The starting design is a nanobody that sits across helices and loops of the calcium binding protein CcbP, touching a largely acidic surface with its three CDR loops and part of its framework.

Target sequence: MTDRDEEREERIEMEIIVDAYTQDEQAVGWITYLEETMDFPFEVQCIEELEVSPLKKGETVRVLGMPSVEPSLRQQFVTIEWNDRKLGVPLKQLEPVEASDDTEQAVSDWHYWLNR

Starting nanobody: DVQLVESGGGLVQAGGSLRLSCAASGFTLYTLASYWGRQAPGKGREWVSGIFGSDGSTAYASSVKGRFTISRDNAKNTLYLQMNNLKPEDTALYYCAKYVKENGRLKLYWGQGTQVTVSS

Backbone model:
């Protein structure tokens, strides 16, 4: 386990899901952390094509915020601007482009959580 | 420091209604997530309902959807749970929880709880 992994694990356990006993409580922690830590708006690149999303790999879009959805430990969505419209797409398919350190930390923490 | 005090619990007959309040004290920090949970005697904790995100989206456990309504009054710094059509299985200690950002870190605060007892 690297020092970066240890720091991320501490952040998850001691801040993001602290005192959360149920999966629903943990999901609320994640939604709260992501929305508070990411600096909207920011640009992302699509790194994975998904059936539920129109984005193509390599496509760059602007993230505007987080949509109104039920908390989930398996999926977090962000609102993007796409073809002059707004839609929700999975955060898992996105990677920040020249975003703030806080935004990059939040997105990388979510990717790490998904691959645990 | 944020303190959470629940009120509005009591004894009610099945089919009845109660409105729970969770008053937060301290200075206003952020409109972060808040939720209600409950714990029945001899059972694990159950998440009941929450308000999330800056837009105030709500969600409910399937066991209470359609009967309970969560709301928040930001001016009074108070979270509410309107409980209608109560059933004996709703008997539990109900507590609220609130996320607060302190020194750049998220912290979760809990209330002491208010007892709801539903008789058949």
């Amino acid at each position: 386990m690297t020092d970066r992994d240890e720091e991320r694990e501490e952040r998850i356990e001691m801040e993001i899901i602290v005192d959360a006993y149920t999966q629903d409580e943990q999901a609320v922690g994640w939604i709260t952390y992501l929305e508070e830590t990411m600096d909207f708006p920011f640009e992302v690149q699509c790194i994975e094509e998904l059936e539920v999303s129109p984005l193509k790999k390599g496509e760059t879009v602007r993230v505007l915020g987080m949509p109104s959805v039920e908390p989930s430990l398996r999926q977090q969505f962000v609102t993007i601007e796409w073809n002059d419209r707004k839609l929700g797409v999975p955060l898992k398919q996105l990677e920040p482009v020249e975003a703030s350190d806080d935004t990059e930390q939040a997105v990388s923490d979510w990717h790490y959580w998904l691959n645990r | 420091d944020v303190q959470l005090v629940e009120s509005g619990g009591g004894l009610v007959q099945a089919g009845g209604s109660l409105r729970l309040s969770c008053a937060a004290s301290g200075f206003t920090l952020y409109t972060l997530a808040s939720y209600w949970g409950r714990q029945a005697p001899g059972k694990g904790r159950e998440w009941v309902s929450g308000i999330f995100g800056s837009d105030g989206s709500t969600a409910y456990a399937s066991s209470v959807k359609g009967r309970f309504t969560i709301s928040r009054d930001n001016a009074k710094n108070t979270l509410y749970l309107q409980m209608n059509n109560l059933k004996p299985e709703d008997t539990a200690l109900y507590y609220c929880a609130k996320y607060v950002k302190e020194n750049g870190r998220l912290k979760l605060y809990w209330g002491q709880g208010t007892q709801v007892t539903v008789s058949s």

Numbering is sequential along each chain, not by an antibody scheme, and residues are the binder's unless assigned to the target. Tyr35, Phe52 and Tyr99 gather around target Val28. Further out, Arg45, Lys65 and Lys101 form salt bridges with target Glu25, Glu70 and Glu36, respectively. All structures here are computed models, and all outcomes are predictions drawn from them rather than measurements.

## Variant 1

What do two arginines and a larger hydrophobic side chain bring in p.Tyr35Arg/p.Gly53Arg/p.Leu106Phe?

Result: A predicted loss. Arg53 forms a salt bridge with target Glu35, and Phe106 adds contact with target Glu36. However, Arg35 gives up the tyrosine's packing against target Glu25 and Val28, and Arg45 loses its salt bridge, which may outweigh those additions.

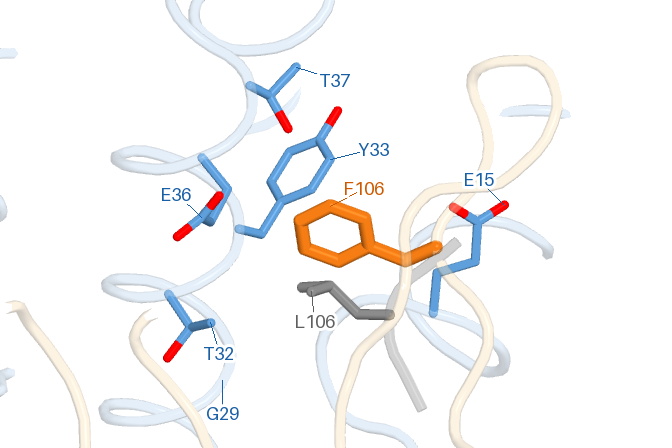
Replacement p.Leu106Phe near target Glu15, Thr32 and Tyr33, with the old side chain gray, the new orange and target residues blue. These views use one predicted model apiece and draw its polar contacts as dashes; only those that persist from model to model count as bonds in the text.

## Variant 2

How does the more polar p.Gly53Asn/p.Leu108Lys fare?

Result: It is predicted to stabilize the complex and becomes the parent, the design on which further variants are built. Where leucine only grazes target Val18 and Asp19, Lys108 donates hydrogen bonds to their backbone. Asn53 rests against target Glu35, and Tyr35 gains a hydrogen bond to target Glu25.

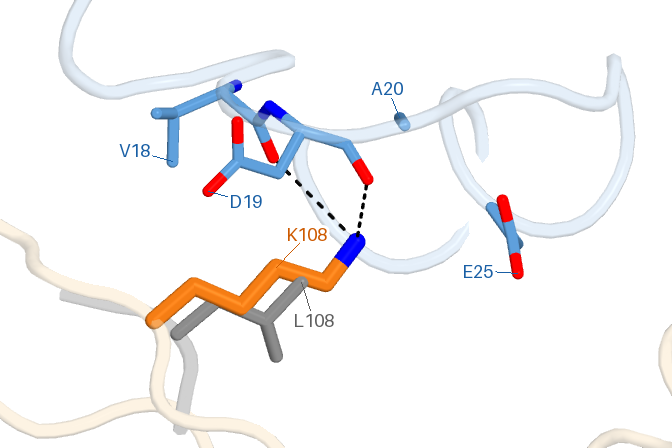
Replacement p.Leu108Lys beside target Val18 and Asp19.

## Variant 3

What happens when p.Ser54Asn/p.Ser57Asn/p.Tyr99Ala enlarges two serines and removes a ring?

Result: A large predicted loss. Ala99 is too short to reproduce the ring's packing against target Gly29 and Thr32, and Asn54 lacks the serine's hydrogen bonds to target Glu35. Either could be costly.

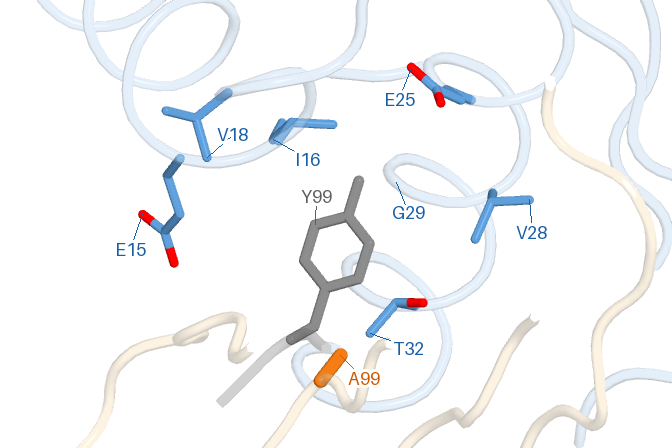
Replacement p.Tyr99Ala opposite target Gly29 and Thr32.

## Variant 4

Suppose p.Asn53Gly/p.Asp55Arg/p.Lys108Leu restores two starting residues and reverses a charge?

Result: This is predicted to destabilize the complex. Leu108 touches target Asp19 but cannot make lysine's hydrogen bonds, while Arg55 loses the aspartate's bond to target Ser68.

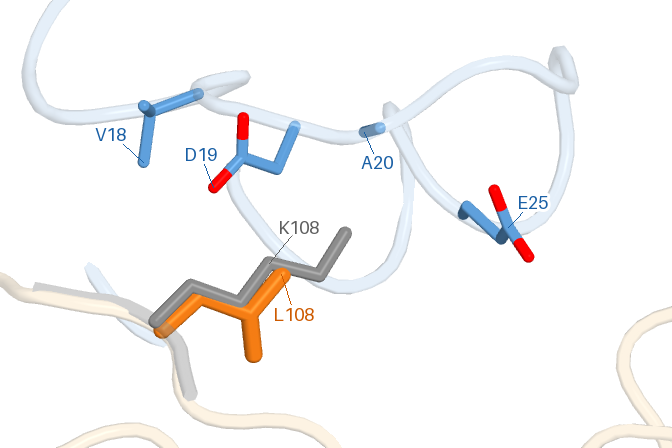
Replacement p.Lys108Leu near target Val18, Asp19 and Glu25.

## Variant 5

What about p.Asn53Gly/p.Ser57Gln/p.Tyr99Phe?

Result: A predicted gain, making this the parent. Phe99 covers target Gly29 and Thr32 as tyrosine does, Gln57 stays against target Ser68, and Tyr35 picks up target Val28. These small shifts do not clearly explain the gain, though Asn53 appears dispensable.

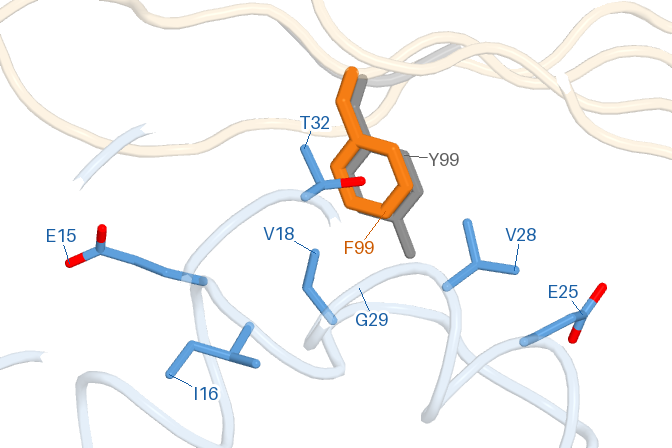
Replacement p.Tyr99Phe facing target Gly29 and Thr32.

## Variant 6

Does removing two aromatic rings with p.Tyr30Gly/p.Phe52Leu matter?

Result: Predicted stability is essentially unchanged, and the parent stays. Position 30 has no lasting target contact either way. Leu52 keeps target Val28 and trades target Ile31 for Pro71, apparently an even hydrophobic exchange.

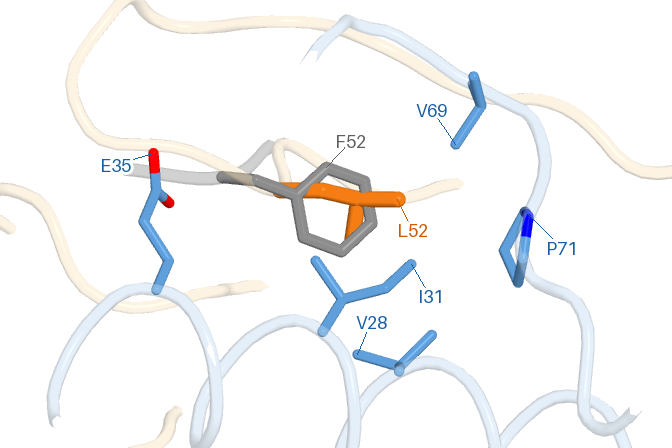
Replacement p.Phe52Leu among target Val28, Ile31 and Pro71.

## Variant 7

How does the complex respond to p.Gln57Asp/p.Thr58Tyr in CDR2?

Result: The pair is predicted to destabilize it. Asp57 still meets target Ser68, position 58 remains without steady contact, and Trp47 loses target Pro71. Extra negative charge may be unwelcome on this acidic surface.

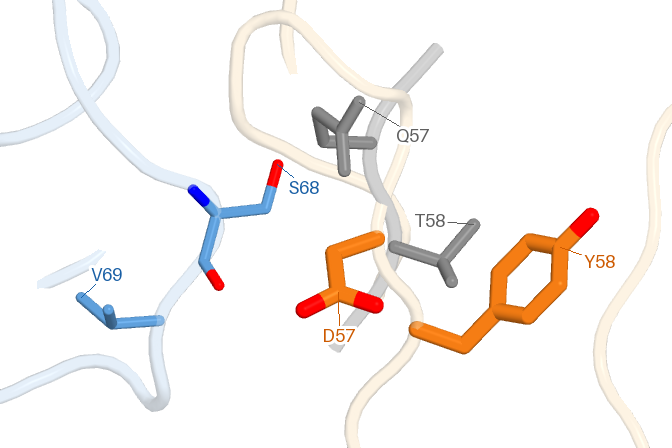
Replacements p.Gln57Asp/p.Thr58Tyr with target Ser68 and Val69.

## Variant 8

What if p.Asp55Arg/p.Gln57Ser/p.Lys108Leu moves a positive charge from CDR3 to CDR2?

Result: A predicted loss follows. Arg55 and Ser57 merely brush target Ser68. Leu108 forfeits the bonds to the backbone of target Val18 and Asp19, and the hydrogen bond from Tyr35 to target Glu25 also goes.

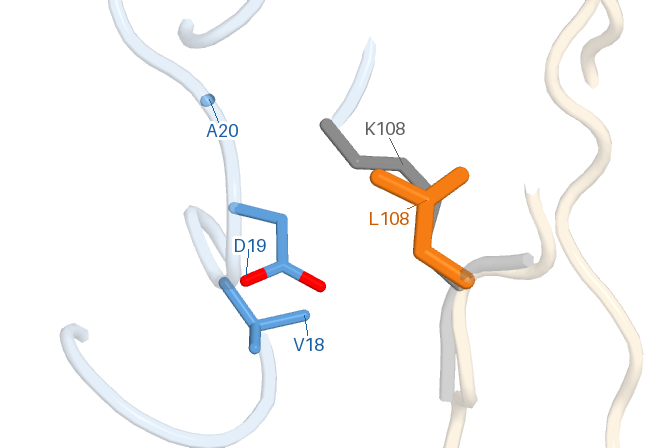
Replacement p.Lys108Leu along target Val18, Asp19 and Ala20.

## Variant 9

What comes of shifting a charge within CDR3 and enlarging position 59, in p.Ala59Tyr/p.Lys101His/p.Leu106Arg?

Result: The combination is predicted to destabilize the complex. Arg106 takes over the salt bridge to target Glu36 as His101 disengages, and Tyr59 reaches target Ile31 and Ser68. The cost may lie elsewhere: Tyr35 loses target Glu25, and Phe99 loses target Gly29.

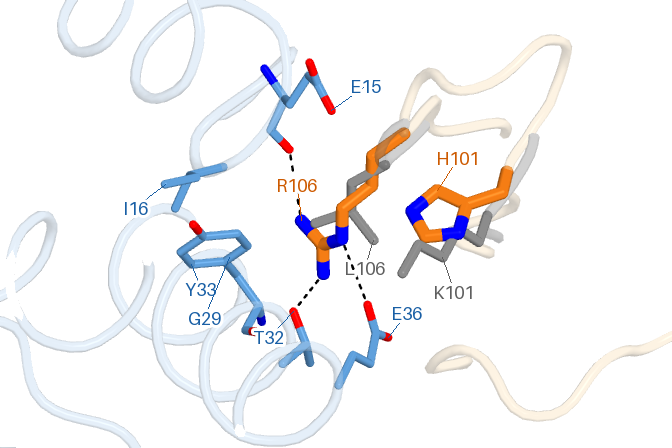
Replacements p.Lys101His/p.Leu106Arg near target Glu15, Thr32 and Glu36.

## Variant 10

Where does p.Phe52Met/p.Gly104Ser/p.Leu106Asp lead?

Result: To a large predicted loss. The nanobody cannot be placed reliably, so its new contacts are unknown. In the parent, Leu106 lies against target Glu15, Thr32 and Tyr33, where a carboxylate would plausibly be repelled.

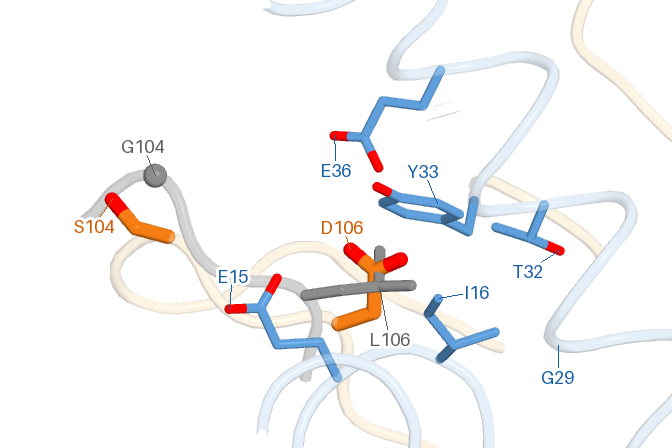
Replacements p.Gly104Ser/p.Leu106Asp with target Glu15, Thr32 and Tyr33.

## Variant 11

What does relocating a tyrosine and adding a glutamine do in p.Leu32Tyr/p.Tyr35Thr/p.Gly53Gln?

Result: It brings a predicted loss. Thr35 no longer reaches target Glu25, and Tyr32 lacks the leucine's contact with target Thr32. Gln53 adds a hydrogen bond to the backbone of target Pro67, seemingly too little to compensate.

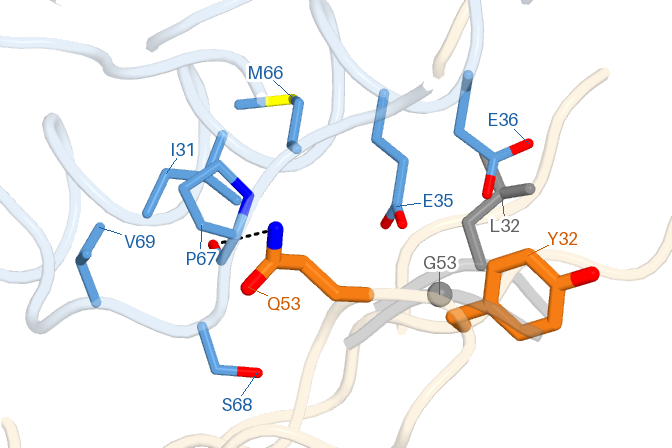
Replacements p.Leu32Tyr/p.Gly53Gln near target Glu35, Glu36 and Pro67.

## Variant 12

How does p.Leu32Arg/p.Tyr35His/p.Gln57Asp compare with the parent?

Result: It is predicted to destabilize the complex strongly. Arg32 keeps target Glu36 but loses target Thr32, while His35 keeps target Val28 but loses target Glu25. Asp57 again sets an acid against target Ser68, and these costs may add up.

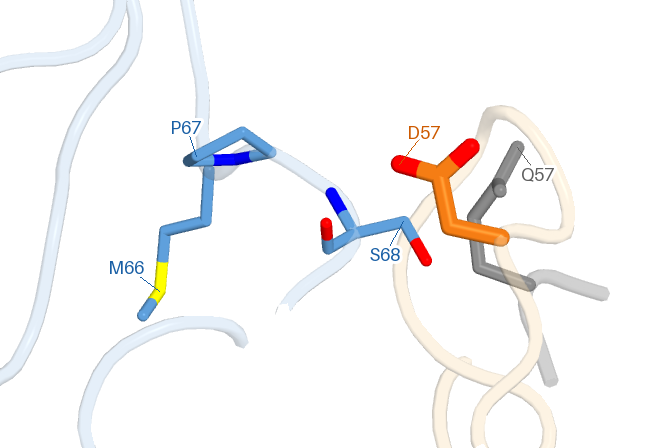
Replacement p.Gln57Asp beside target Met66, Pro67 and Ser68.

## Variant 13

What if leucine at 52 is tried in new company, as p.Ser34Ala/p.Phe52Leu/p.Asp55Lys?

Result: A predicted gain, and all three replacements enter the parent. Leu52 spans target Val28, Ile31 and now Pro71. Lys55 settles against target Ser68, Gln57 bonds to the backbone of target Pro67, and Ala34 has no steady contact. Since Leu52 brings no evident gain in variant 6, the charge reversal is a plausible contributor, though it is not isolated.

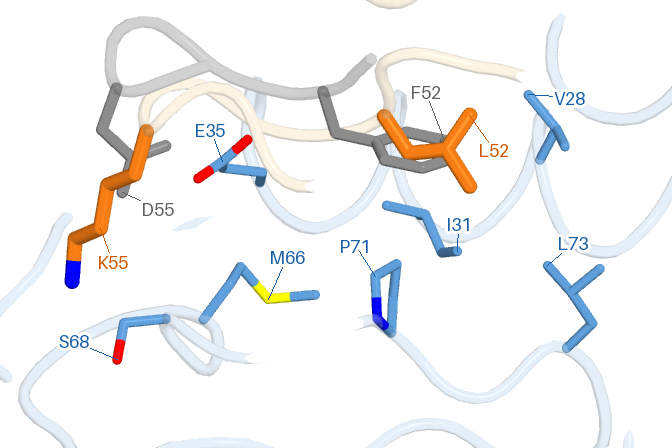
Replacements p.Phe52Leu/p.Asp55Lys with target Val28, Ile31, Ser68 and Pro71.

## Variant 14

Which way does p.Ala33Thr/p.Tyr35His/p.Lys108Asn tip the balance?

Result: Toward a large predicted loss. Thr33 gains a hydrogen bond to target Thr32, but His35 lets go of target Glu25 and Val28. Asn108, shorter than lysine and uncharged, only skims target Val18 and Asp19.

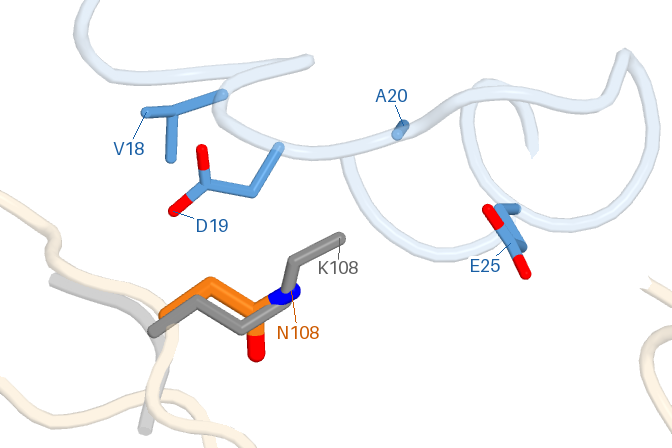
Replacement p.Lys108Asn near target Val18 and Asp19.

## Variant 15

What do the long, flexible side chains of p.Gln57Arg/p.Phe99Met do?

Result: They are predicted to destabilize the complex markedly. Arg57 forms a salt bridge with target Glu35 but leaves target Val69 and Pro71, and Ser54 loses a hydrogen bond to that glutamate. Met99 lacks the ring's contact with target Thr32. A new salt bridge need not mean a net gain.

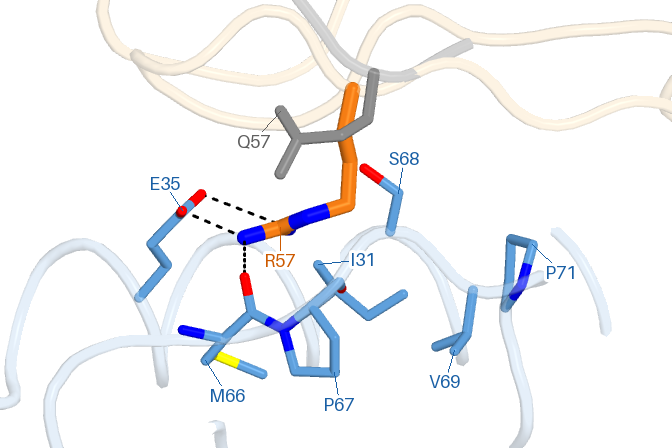
Replacement p.Gln57Arg near target Glu35, Met66, Pro67 and Ser68.

## Variant 16

What happens when p.Gln57Ser/p.Phe99Tyr/p.Lys108Leu brings back three starting residues?

Result: The predicted loss is large. Ser57 drops the backbone bond to target Pro67, and Leu108 those to target Val18 and Asp19. Tyr99 adds contact with target Val28, but Tyr35 no longer bonds to target Glu25.

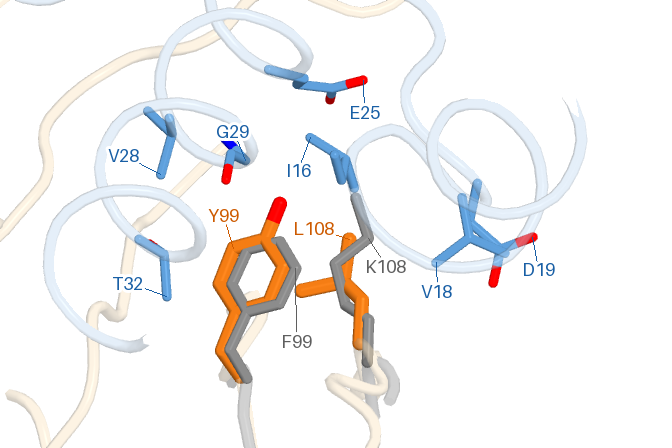
Replacements p.Phe99Tyr/p.Lys108Leu with target Val18, Asp19, Gly29 and Thr32.

## Variant 17

How do small nonpolar residues serve in p.Tyr35Val/p.Lys108Ala?

Result: They are predicted to destabilize the complex greatly. Val35 still touches target Val28 and Ala108 target Val18, but neither side chain can form hydrogen bonds. Tyr95 bonds to target Glu25 instead, apparently an inadequate substitute.

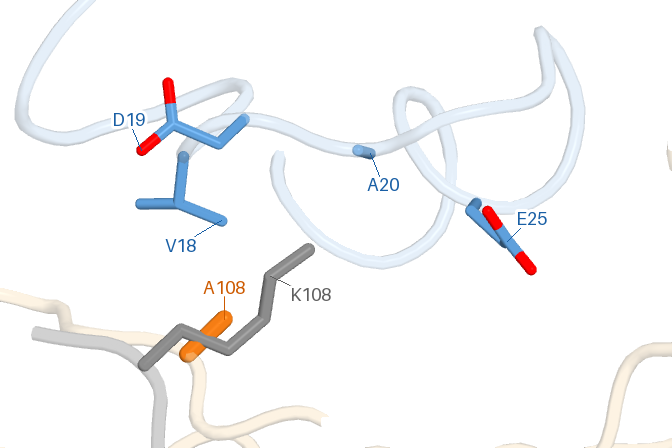
Replacement p.Lys108Ala beside target Val18 and Asp19.

## Variant 18

And p.Gln57Ser/p.Phe99Tyr, with Lys108 left in place?

Result: A predicted loss. Ser57 bonds to the backbone of target Ser68 instead of Pro67 and covers less of that loop. Tyr99 bonds to the backbone of target Ile16, while Lys101 loses its salt bridge to target Glu36. Variant 16 differs only by Leu108 and suffers a larger predicted loss, which supports a role for the lysine itself.

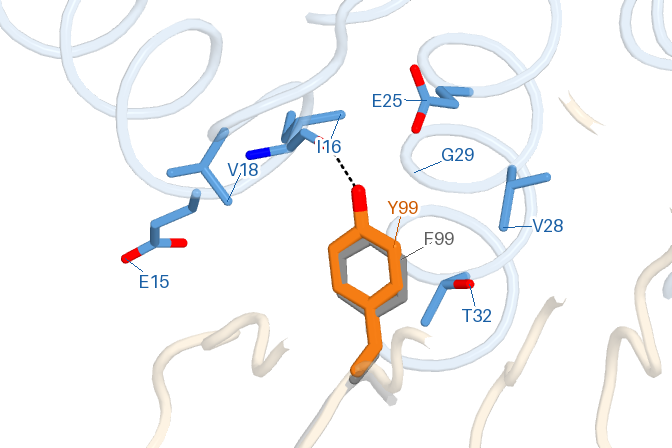
Replacement p.Phe99Tyr near target Ile16, Val28, Gly29 and Thr32.

## Variant 19

What do a ring at 57 and an amide at 108 yield in p.Gln57Tyr/p.Lys108Asn?

Result: A large predicted loss. Of the glutamine's contacts, Tyr57 keeps only target Ser68. Asn108 hardly reaches target Val18 and Asp19, and Tyr35 again loses its bond to target Glu25.

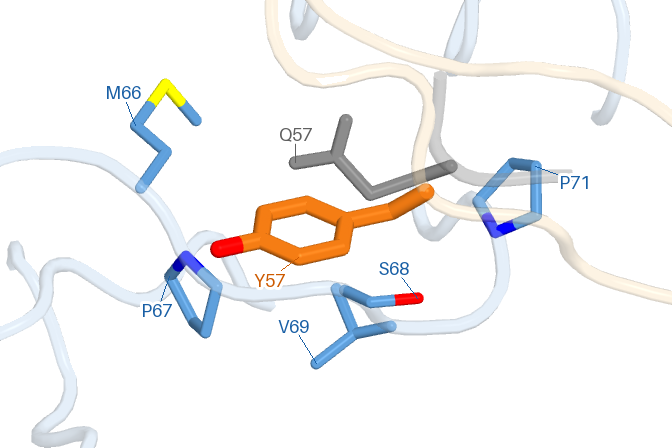
Replacement p.Gln57Tyr along target Pro67, Ser68, Val69 and Pro71.

## The final design

The best design overall is variant 13, a large predicted gain over the start, with a confidently modeled interface. It carries p.Ser34Ala/p.Phe52Leu/p.Asp55Lys/p.Ser57Gln/p.Tyr99Phe/p.Leu108Lys.

Final sequence: DVQLVESGGGLVQAGGSLRLSCAASGFTLYTLAAYWGRQAPGKGREWVSGILGSKGQTAYASSVKGRFTISRDNAKNTLYLQMNNLKPEDTALYYCAKFVKENGRLKKYWGQGTQVTVSS

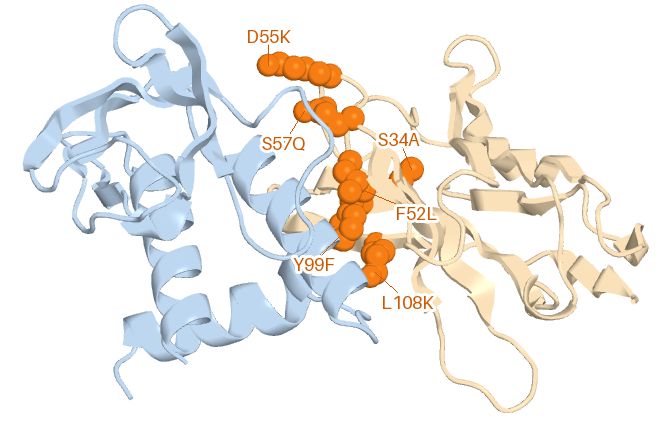
The final complex, with the target pale blue, the binder pale orange and side chains that differ from the start as orange spheres.

The predictions favor a hydrophobic center: leucine or phenylalanine at 52 against target Val28 and Ile31, a ring at 99 over target Gly29 and Thr32, and leucines at 32 and 106 beside that threonine. Around it, they favor polar side chains long enough to reach their partners. Lys108 bonds to the backbone of target Val18 and Asp19, Tyr35 to target Glu25, and Gln57 to the backbone of target Pro67. Ser54 and Lys101 engage target Glu35 and Glu36, respectively, and Lys55 lies against target Ser68.

Because the replacements come in groups, most single-position preferences remain inferences. Even so, the predictions argue against replacing Tyr35 or Lys108, removing the ring at 99, or putting aspartate at 57 or 106. Positive charge alone is not enough on this acidic target, since every variant that introduces arginine is a predicted loss. Added charge seems favored only where the central packing and the hydrogen bonds around it survive.